The target was an SMI1/KNR4 family protein from Bacillaceae.

Target sequence: MIHNGQRDEYIAVIENYTLLSLEEILYTWQTLKELLDGGEFEDFSEIEPIGPVKKEFWWNPRWISIATNGGGDDICIDLDPDEGGKIGKIITFWHDWEQREVIADSLEEWITATISHTDH

Starting antibody Fv, numbered sequentially along each chain: VH: EVKLVESGGGLVQPGGSLRLSCATSGFAFGYHYFAWVRQPPGKALEWLAFIGDAYEDGTTDYSASVKGRFTISRDNSQSILYLQMNTLRAEDSATYYCARVKGGRSAFNYWGQGTLVTVSA VL: QVLMTQTPLSLPVSLGDQASISCRSSQSLLDSNGRSRLEWYLQKPGQSPKLLIYKESVRFSGVPDRFSGSGSGTDFTLKISRVEAEDLGVYYCFQHLYYPHTFGGGTKLEIK

This is the structural model for those sequences.
């Protein structure tokens, strides 16, 4: 995320993310699950979804991180969408910011867009 | 139990230096932002500085009153927040508080008890 | 820097009274996402400050419902519906949208 000049607010920019291996996917999920079970998210703000992402979770155990920027911000598969959402759609996860945004309707769609972008 | 404990305050002469520490426990230190806030005796609270979490490499900001003289830092392995105070002035005399930022970059939900700094000739 | 002006500076009350404390900012505290970056803190005598209200009107965990906050981007109000002895102390508003972040000057709630 990028700081907005003299204002203390972020402009959401997701760049330079790396796909996770299967072991890294599991490790990331386990780490977030331990934080959740330890009550670490109890004091966090309610999320602000853009698209059908359930509001009651800072991190939902049914969100599977598949890519990361190395700073705790992930791209996730959403296996527990809010009403009207597609199971398996791709959402953003920010470790320190409440926005959650649908960025693709499926993993295949997201990968295809990402591969096209990186062919340069 | 979330706990923050400041230490390192005391008497110092103008132009001197002190380093304040904020020892923390009861939460995942690296996942949180922190701030220092001071209060001169009988006066209002003054925000001094913040530092981003372990993922926000080098992210800090300062009030104009202390920028260039004070440095906020963190030791994630020991779960300790620091404030290095250089070129101290009489007007820096205050109780200094460390505070944890609520997740989602909202508010100061936990505060330490404060440590007193007195700068006098 | 953003000026935070609190009124009154001192608010004498009887226990059980309603109390109203005002805070005015020199600039709007609505961020690009429509969130108000305004908070209220209480500092009881001899204690550290404690969070009461964040996002203008959201009570922090454990804060009684007799506390309520409201505002209009630059004008903010903290209300206490029935003042109790434990509510006495100094109330501060705080903005964290603009650097440097700034507190108001405080309002002392005290017994008549």
């Amino acid at each position: 995320m990028i700081h907005n000049g003299q204002r203390d607010e972020y402009i959401a920019v997701i760049e330079n993310y790396t796909l996770l291996s299967l072991e890294e996917i599991l490790y990331t999920w386990q780490t977030l699950k331990e934080l959740l079970d330890g009550g670490e998210f109890e004091d966090f703000s309610e999320i602000e979804p853009i698209g059908p992402v359930k509001k009651e979770f800072w991190w939902n155990p049914r969100w599977i991180s598949i890519a990361t920027n190395g700073g705790g911000d992930d791209i996730c598969i959403d296996l527990d969408p809010d009403e009207g959402g597609k199971i398996g759609k791709i959402i953003t996860f920010w470790h320190d910011w409440e926005q959650r945004e649908v960025i693709a309707d499926s993993l295949e769609e997201w990968i295809t867009a990402t591969i096209s972008h990186t062919d340069h | 139990e979330v706990k923050l404990v400041e230490s390192g305050g005391g008497l110092v002469q103008p132009g001197g230096s002190l380093r304040l520490s904020c020892a923390t426990s009861g939460f995942a230190f690296g996942y949180h932002y922190f701030a220092w806030v001071r209060q001169p005796p009988g006066k209002a609270l003054e925000w001094l500085a913040f530092i981003g979490d372990a993922y926000e490499d080098g992210t800090t900001d300062y009030s104009a009153s202390v920028k260039g003289r004070f440095t906020i830092s963190r030791d994630n392995s020991q779960s300790i927040l620091y404030l290095q105070m250089n070129t101290l002035r009489a007007e820096d005399s205050a109780t200094y508080y460390c505070a944890r930022v609520k997740g989602g970059r909202s508010a100061f939900n936990y505060w330490g008890q404060g440590t007193l700094v007195t700068v006098s000739a | 820097q953003v000026l935070m002006t609190q009124t009154p500076l001192s608010l004498p009350v009887s226990l059980g009274d309603q109390a109203s404390i005002s805070c005015r900012s020199s600039q709007s505290l609505l961020d690009s996402n429509g969130r108000s970056r305004l908070e209220w803190y209480l500092q009881k005598p001899g204690q550290s400050p404690k969070l009461l209200i964040y996002k203008e009107s959201v009570r922090f965990s454990g804060v009684p419902d007799r506390f309520s906050g409201s505002g209009s981007g630059t004008d903010f109000t903290l209300k206490i519906s029935r003042v109790e002895a434990e509510d006495l102390g100094v109330y501060y508003c705080f903005q964290h949208l603009y650097y440097p972040h700034t507190f108001g000057g405080g309002t002392k709630l005290e017994i008549k």

Every structure and outcome here was computed, so the verdicts reflect predictions rather than measured affinities.

The first mutant was light-chain N33→L in CDR-L1, and the predicted binding verdict was an improvement. The starting antibody had no reliable placement on the target, whereas the new leucine settled against target E48, W97 and Q99. A nonpolar side chain plausibly suited the tryptophan ring and the aliphatic stems beside it. This mutant became the incumbent, the best design so far.

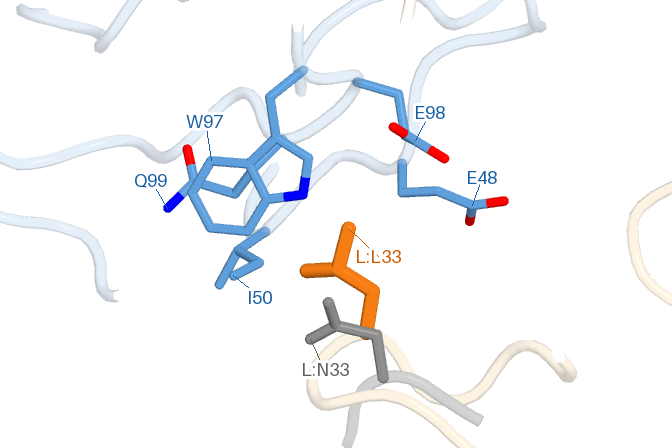
Light-chain N33→L near target E48, W97 and Q99, with the old side chain gray, the new one orange and target residues blue. In every panel, a dashed line is a polar contact in that particular model; the text counts only contacts that most of the models share.

Heavy-chain D53→V and R100→W with light-chain R37→H yielded a binder predicted to grip far less firmly than the incumbent. Heavy-chain D53 had hydrogen-bonded to target H95, heavy-chain R100 had formed a salt bridge with target D43, and light-chain R37 had bonded to the target's D8 backbone. The mutant could not be placed reliably, and the blame could not be divided from this result alone.

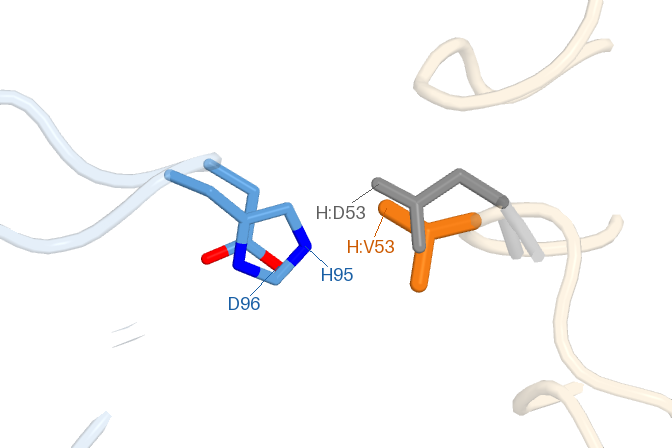
Heavy-chain D53→V, overlaid on the earlier pose, near target H95 and D96.

With heavy-chain H32→R and light-chain E56→A in place, the binder outperformed the incumbent in the prediction. The CDR-H1 histidine had hydrogen-bonded to target E40 and leaned on F44. Arginine formed salt bridges with target E40 and D43 and bonded to the E40 backbone, a natural fit for an acidic patch. Light-chain 56 made no lasting contact either way, though removing its negative charge may also have helped. Both mutations were kept.

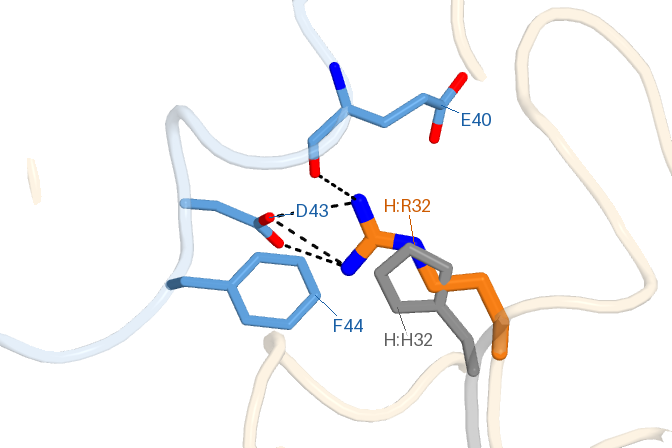
Heavy-chain H32→R near target E40, D43 and F44.

According to the prediction, light-chain F60→Y made the binder no better or worse at holding the target. Neither ring kept a consistent contact from this CDR-L2 position, so the added hydroxyl had no evident partner. Phenylalanine stayed.

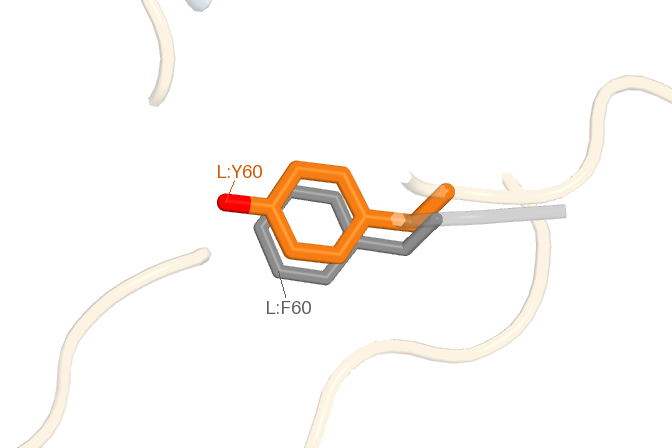
Light-chain F60→Y, with no target residue close enough to draw.

Against the target, the light-chain R37→H mutant was predicted to perform far worse than the incumbent. The CDR-L1 arginine had engaged target D8 through a salt bridge and a bond to its backbone. Histidine is shorter and mostly uncharged, which probably explained why no dependable pose remained. This mutation could therefore have been enough to sink the earlier triple mutant.

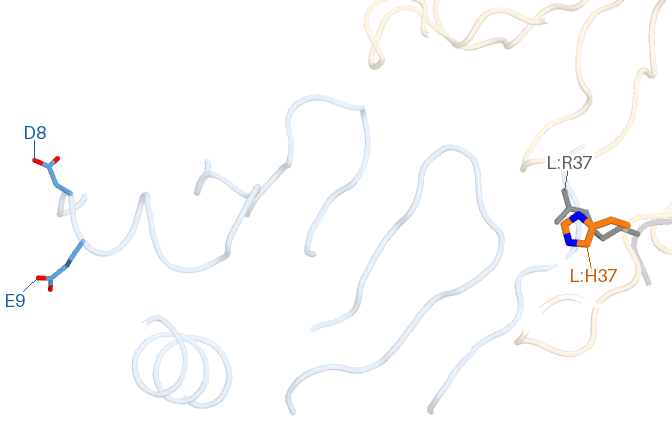
Light-chain R37→H near target D8 and E9.

For light-chain D31→H, the computed binding verdict was worse. The aspartate had sat close to the like charge of target E9, and histidine instead rested against target W97. That looked attractive locally, but neighboring light-chain S32 lost its hydrogen bonds to target E9, and heavy-chain R105 lost its salt bridge with target D8. New contacts with target D96 and E48 apparently did not compensate.

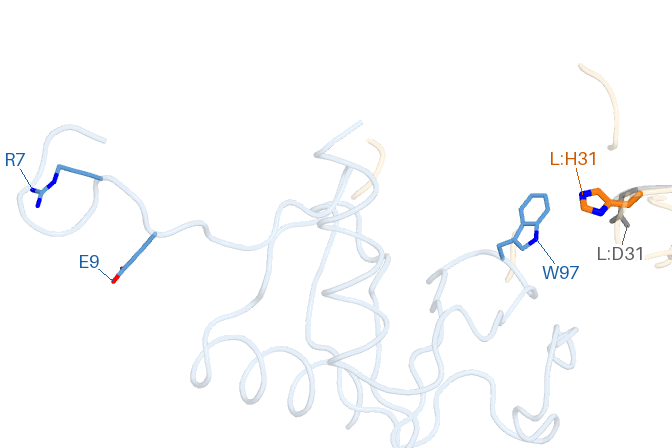
Light-chain D31→H near target R7, E9 and W97.

Light-chain S32→E, R35→Q, L97→G and Y98→F together gave a binder expected to grip about as firmly as the incumbent. Light-chain 32 let go of target E9, position 35 lost its salt bridge with target E98, and CDR-L3 positions 97 and 98 withdrew from the target's R7 to E9 stretch. The contacts did not explain why so much loss cost so little. None of the mutations was kept.

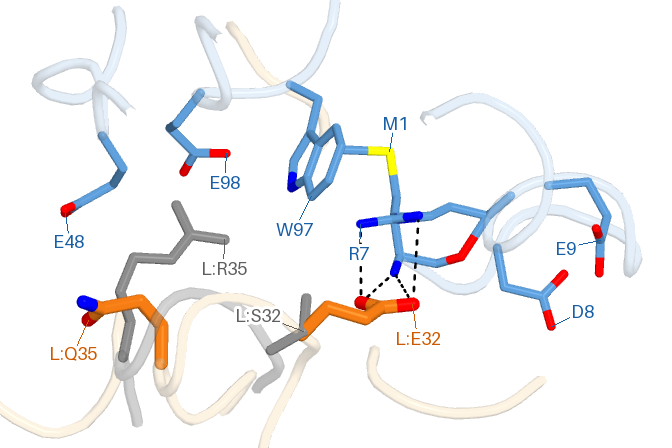
Light-chain S32→E and R35→Q near target R7, E9, E48 and E98.

With heavy-chain F27→H in place, the modelled binder fell far short of the incumbent and had no trustworthy pose. The phenylalanine had only grazed target E40, so direct contact hardly accounted for this. An aromatic residue here often supports CDR-H1 from within, and a more polar ring may have unsettled the loop.

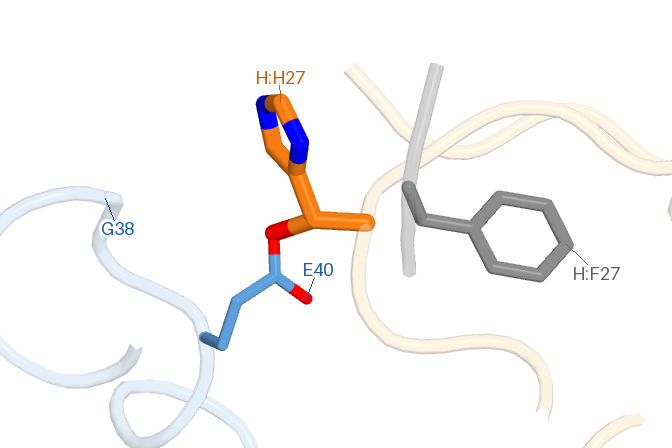
Heavy-chain F27→H near target G38 and E40.

Heavy-chain Y31→N with light-chain R35→T, K55→T and Y99→F was predicted to make the binder much worse at holding the target, leaving its placement uncertain. Heavy-chain Y31 had lain against target L35, F41, F44 and H95, a largely nonpolar surface that asparagine would cover poorly. Light-chain R35 had paired with target E98, light-chain Y99 had hydrogen-bonded to target D8, and light-chain K55 had made only glancing contact. No single culprit was isolated.

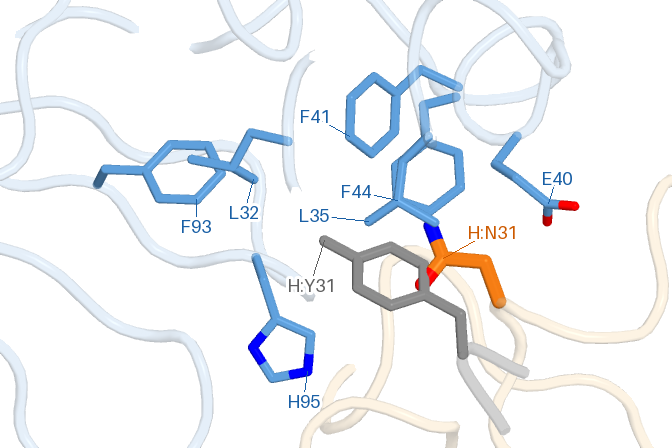
Heavy-chain Y31→N near target L35, F41, F44 and H95.

The mutant with heavy-chain Y31→F, R32→F, Y55→M and R100→T performed far worse than the incumbent in the prediction, with no credible docking. Heavy-chain R32 and R100 had both formed salt bridges with target D43, and R32 also with target E40, so losing both charges was a likely cause. However, the mutations also removed the heavy-chain Y31 hydroxyl and the Y55 ring, both from residues contacting target H95.

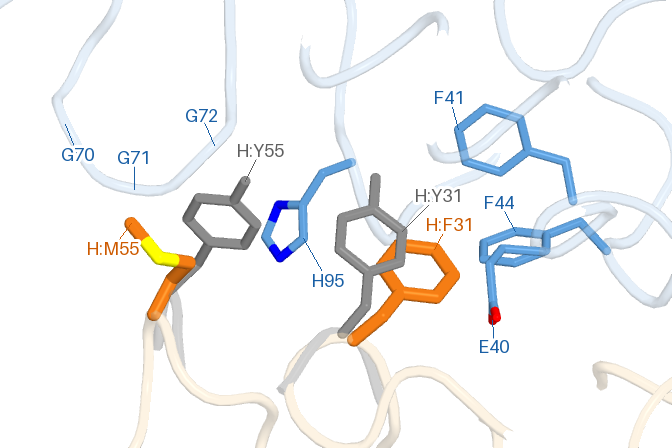
Heavy-chain Y31→F and Y55→M, overlaid on the earlier pose, near target F41, F44, G71 and H95.

For heavy-chain Y55→W and K102→Q with light-chain R35→K, the predicted verdict was improved binding. The CDR-H2 tryptophan kept the tyrosine's contacts with target G71, G72 and H95 and extended to helical L32 and L35. Glycines leave room for a broad ring to approach the backbone. Heavy-chain Q102 preserved the bond to the target's D43 backbone, while the salt bridge from light-chain 35 shifted from target E98 to E48. Heavy-chain Y31 lost some of its packing. All three mutations were carried forward and shared the credit.

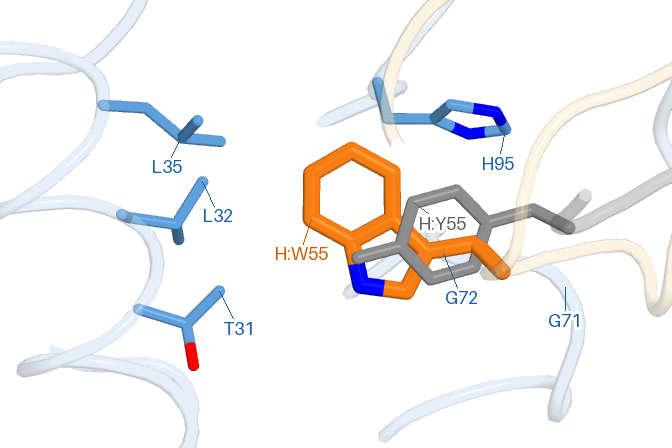
Heavy-chain Y55→W near target L32, L35, G71, G72 and H95.

Heavy-chain D53→N, E56→I and G104→I yielded a binder predicted to grip far less firmly, with no settled pose. Heavy-chain D53 and E56 had both contacted target H95, and G104 in CDR-H3 had skimmed target F44, W58, D96 and W97. Isoleucine may have been too bulky for the glycine's spot, although the mutations were not separated.

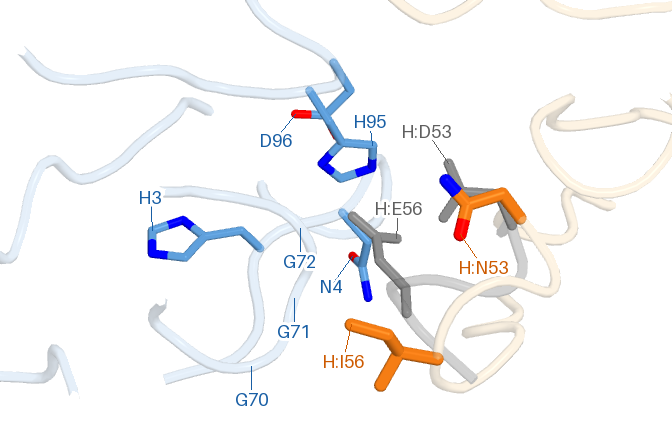
Heavy-chain E56→I and D53→N, overlaid on the earlier pose, near target H95 and D96.

With light-chain F60→Y tried again on the newer background, the binder roughly matched the incumbent in the prediction. The tyrosine now brushed target D43, apparently too lightly to matter, and was not kept.

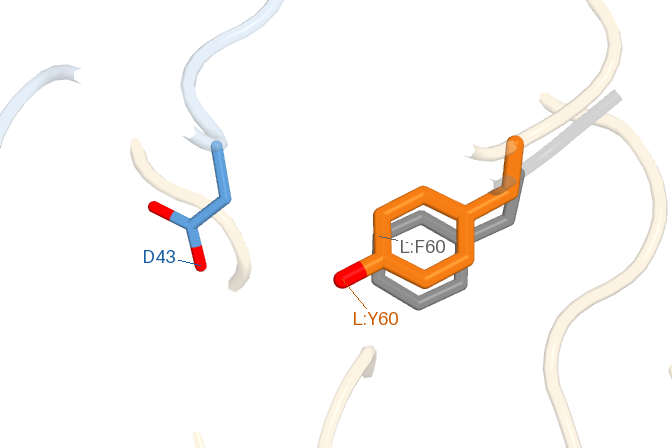
Light-chain F60→Y near target D43.

According to the prediction, heavy-chain G103→P made the binder worse at holding the target. Glycine had lightly contacted target F44 and S45, and proline did little more at F44 and W58. Meanwhile light-chain L97 lost contact with target E9. Proline's restricted backbone may have suited CDR-H3 poorly.

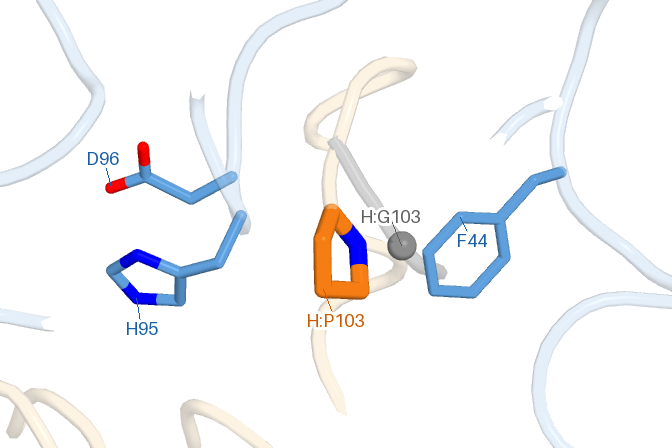
Heavy-chain G103→P near target F44, H95 and D96.

Against the target, the heavy-chain Y33→Q mutant was predicted to do better than the incumbent, and replaced it. Glutamine kept the hydrogen bond to target D96 without the ring's packing, while heavy-chain R105 moved from target Y10 toward I2 and H3. The contacts offered no clear reason for the gain.

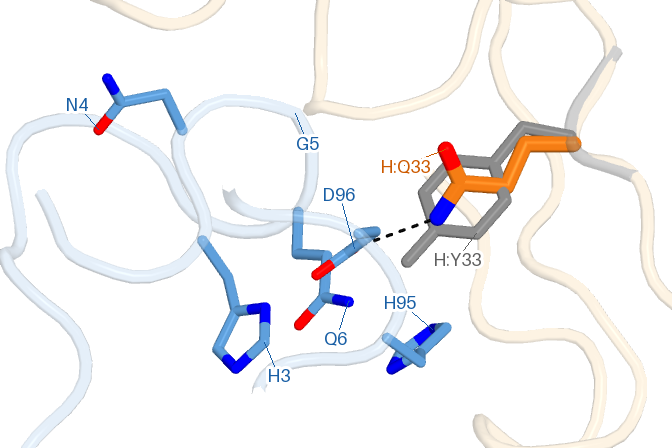
Heavy-chain Y33→Q near target H3, H95 and D96.

For heavy-chain Q33→Y, A54→I, E56→K and D57→R, the computed binding verdict was an improvement. Heavy-chain E56 had sat near the like charge of target D96, whereas lysine formed a salt bridge with target D73 and still lay against H95. The restored tyrosine again covered target D96, and heavy-chain R105 engaged target D8 and Y10. Heavy-chain 54 and 57 made no persistent contact. Making CDR-H2 more positive plausibly suited this acidic surface, but only the combination was tested. All four mutations were kept.

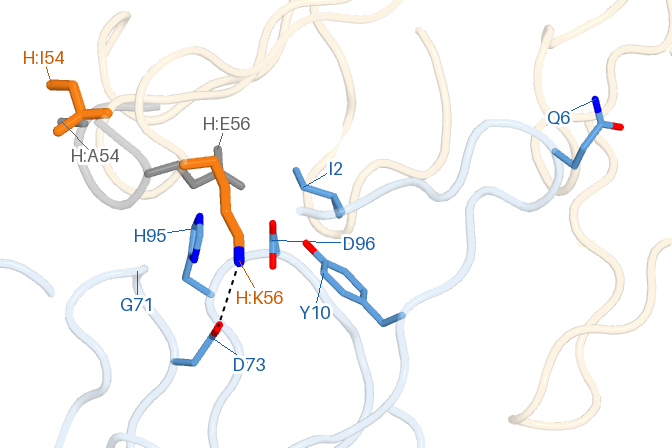
Heavy-chain E56→K and A54→I near target D73, H95 and D96.

With heavy-chain Y31→V and Y110→S plus light-chain S32→P and H101→F in place, the binder was predicted to underperform the incumbent badly and could not be positioned reliably. Heavy-chain Y31 had rested against target L35, and Y110 had grazed target D43. Light-chain S32 and H101 had hydrogen-bonded to target E9 and D8, respectively. Proline lacks a backbone NH and phenylalanine has no polar side-chain group, so lost bonds may have contributed alongside the lost rings.

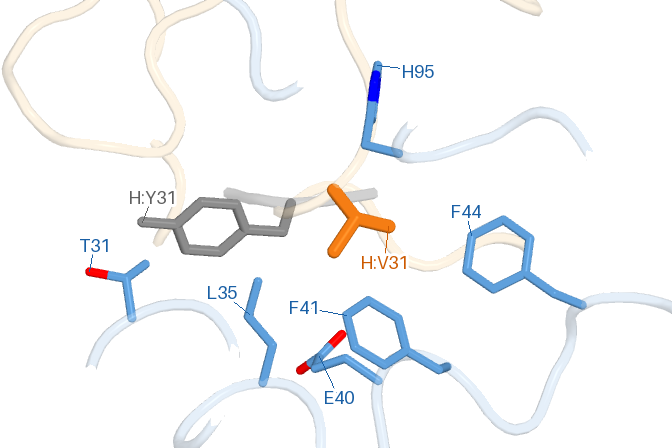
Heavy-chain Y31→V near target L35, F41, F44 and H95.

The best design overall was the incumbent that had just gained heavy-chain A54→I, E56→K and D57→R. It also carried heavy-chain H32→R, Y55→W and K102→Q, and light-chain N33→L, R35→K and E56→A. Its interface was modelled with confidence, and its predicted binding was far better than the start's.

Final sequence: VH: EVKLVESGGGLVQPGGSLRLSCATSGFAFGYRYFAWVRQPPGKALEWLAFIGDIWKRGTTDYSASVKGRFTISRDNSQSILYLQMNTLRAEDSATYYCARVQGGRSAFNYWGQGTLVTVSA VL: QVLMTQTPLSLPVSLGDQASISCRSSQSLLDSLGKSRLEWYLQKPGQSPKLLIYKASVRFSGVPDRFSGSGSGTDFTLKISRVEAEDLGVYYCFQHLYYPHTFGGGTKLEIK

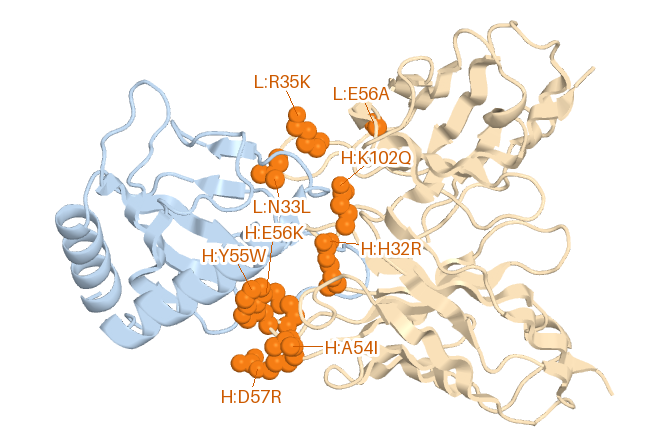
The whole final complex, with the target pale blue, the binder pale orange and side chains differing from the start as orange spheres.

Taken together, the predictions favored long, positive side chains facing the target's acidic loops and strands. Heavy-chain R32 and R100 served the target's E40/D43 patch, heavy-chain K56 met target D73, and heavy-chain R105 met target D8. Light-chain K35, R37 and K55 covered target E48 and E98. Of these, only R37 was tested alone, and its partner shifted from D8 to E98 between models.

They also favored nonpolar bulk at particular sites: leucine at light-chain 33 against target W97, and aromatic rings at heavy-chain 31 and 55 around target L35 and the G71/G72 loop. Hydrogen bonds from heavy-chain D53 to target H95, heavy-chain tyrosine or glutamine 33 to target D96, and light-chain H101 to target D8 rounded out the interface.

The predictions argued against histidine at light-chain 31 or 37 or heavy-chain 27, and against proline at heavy-chain 103. Replacing heavy-chain Y31, D53 or R100 also looked risky, though that evidence came only from combined mutations.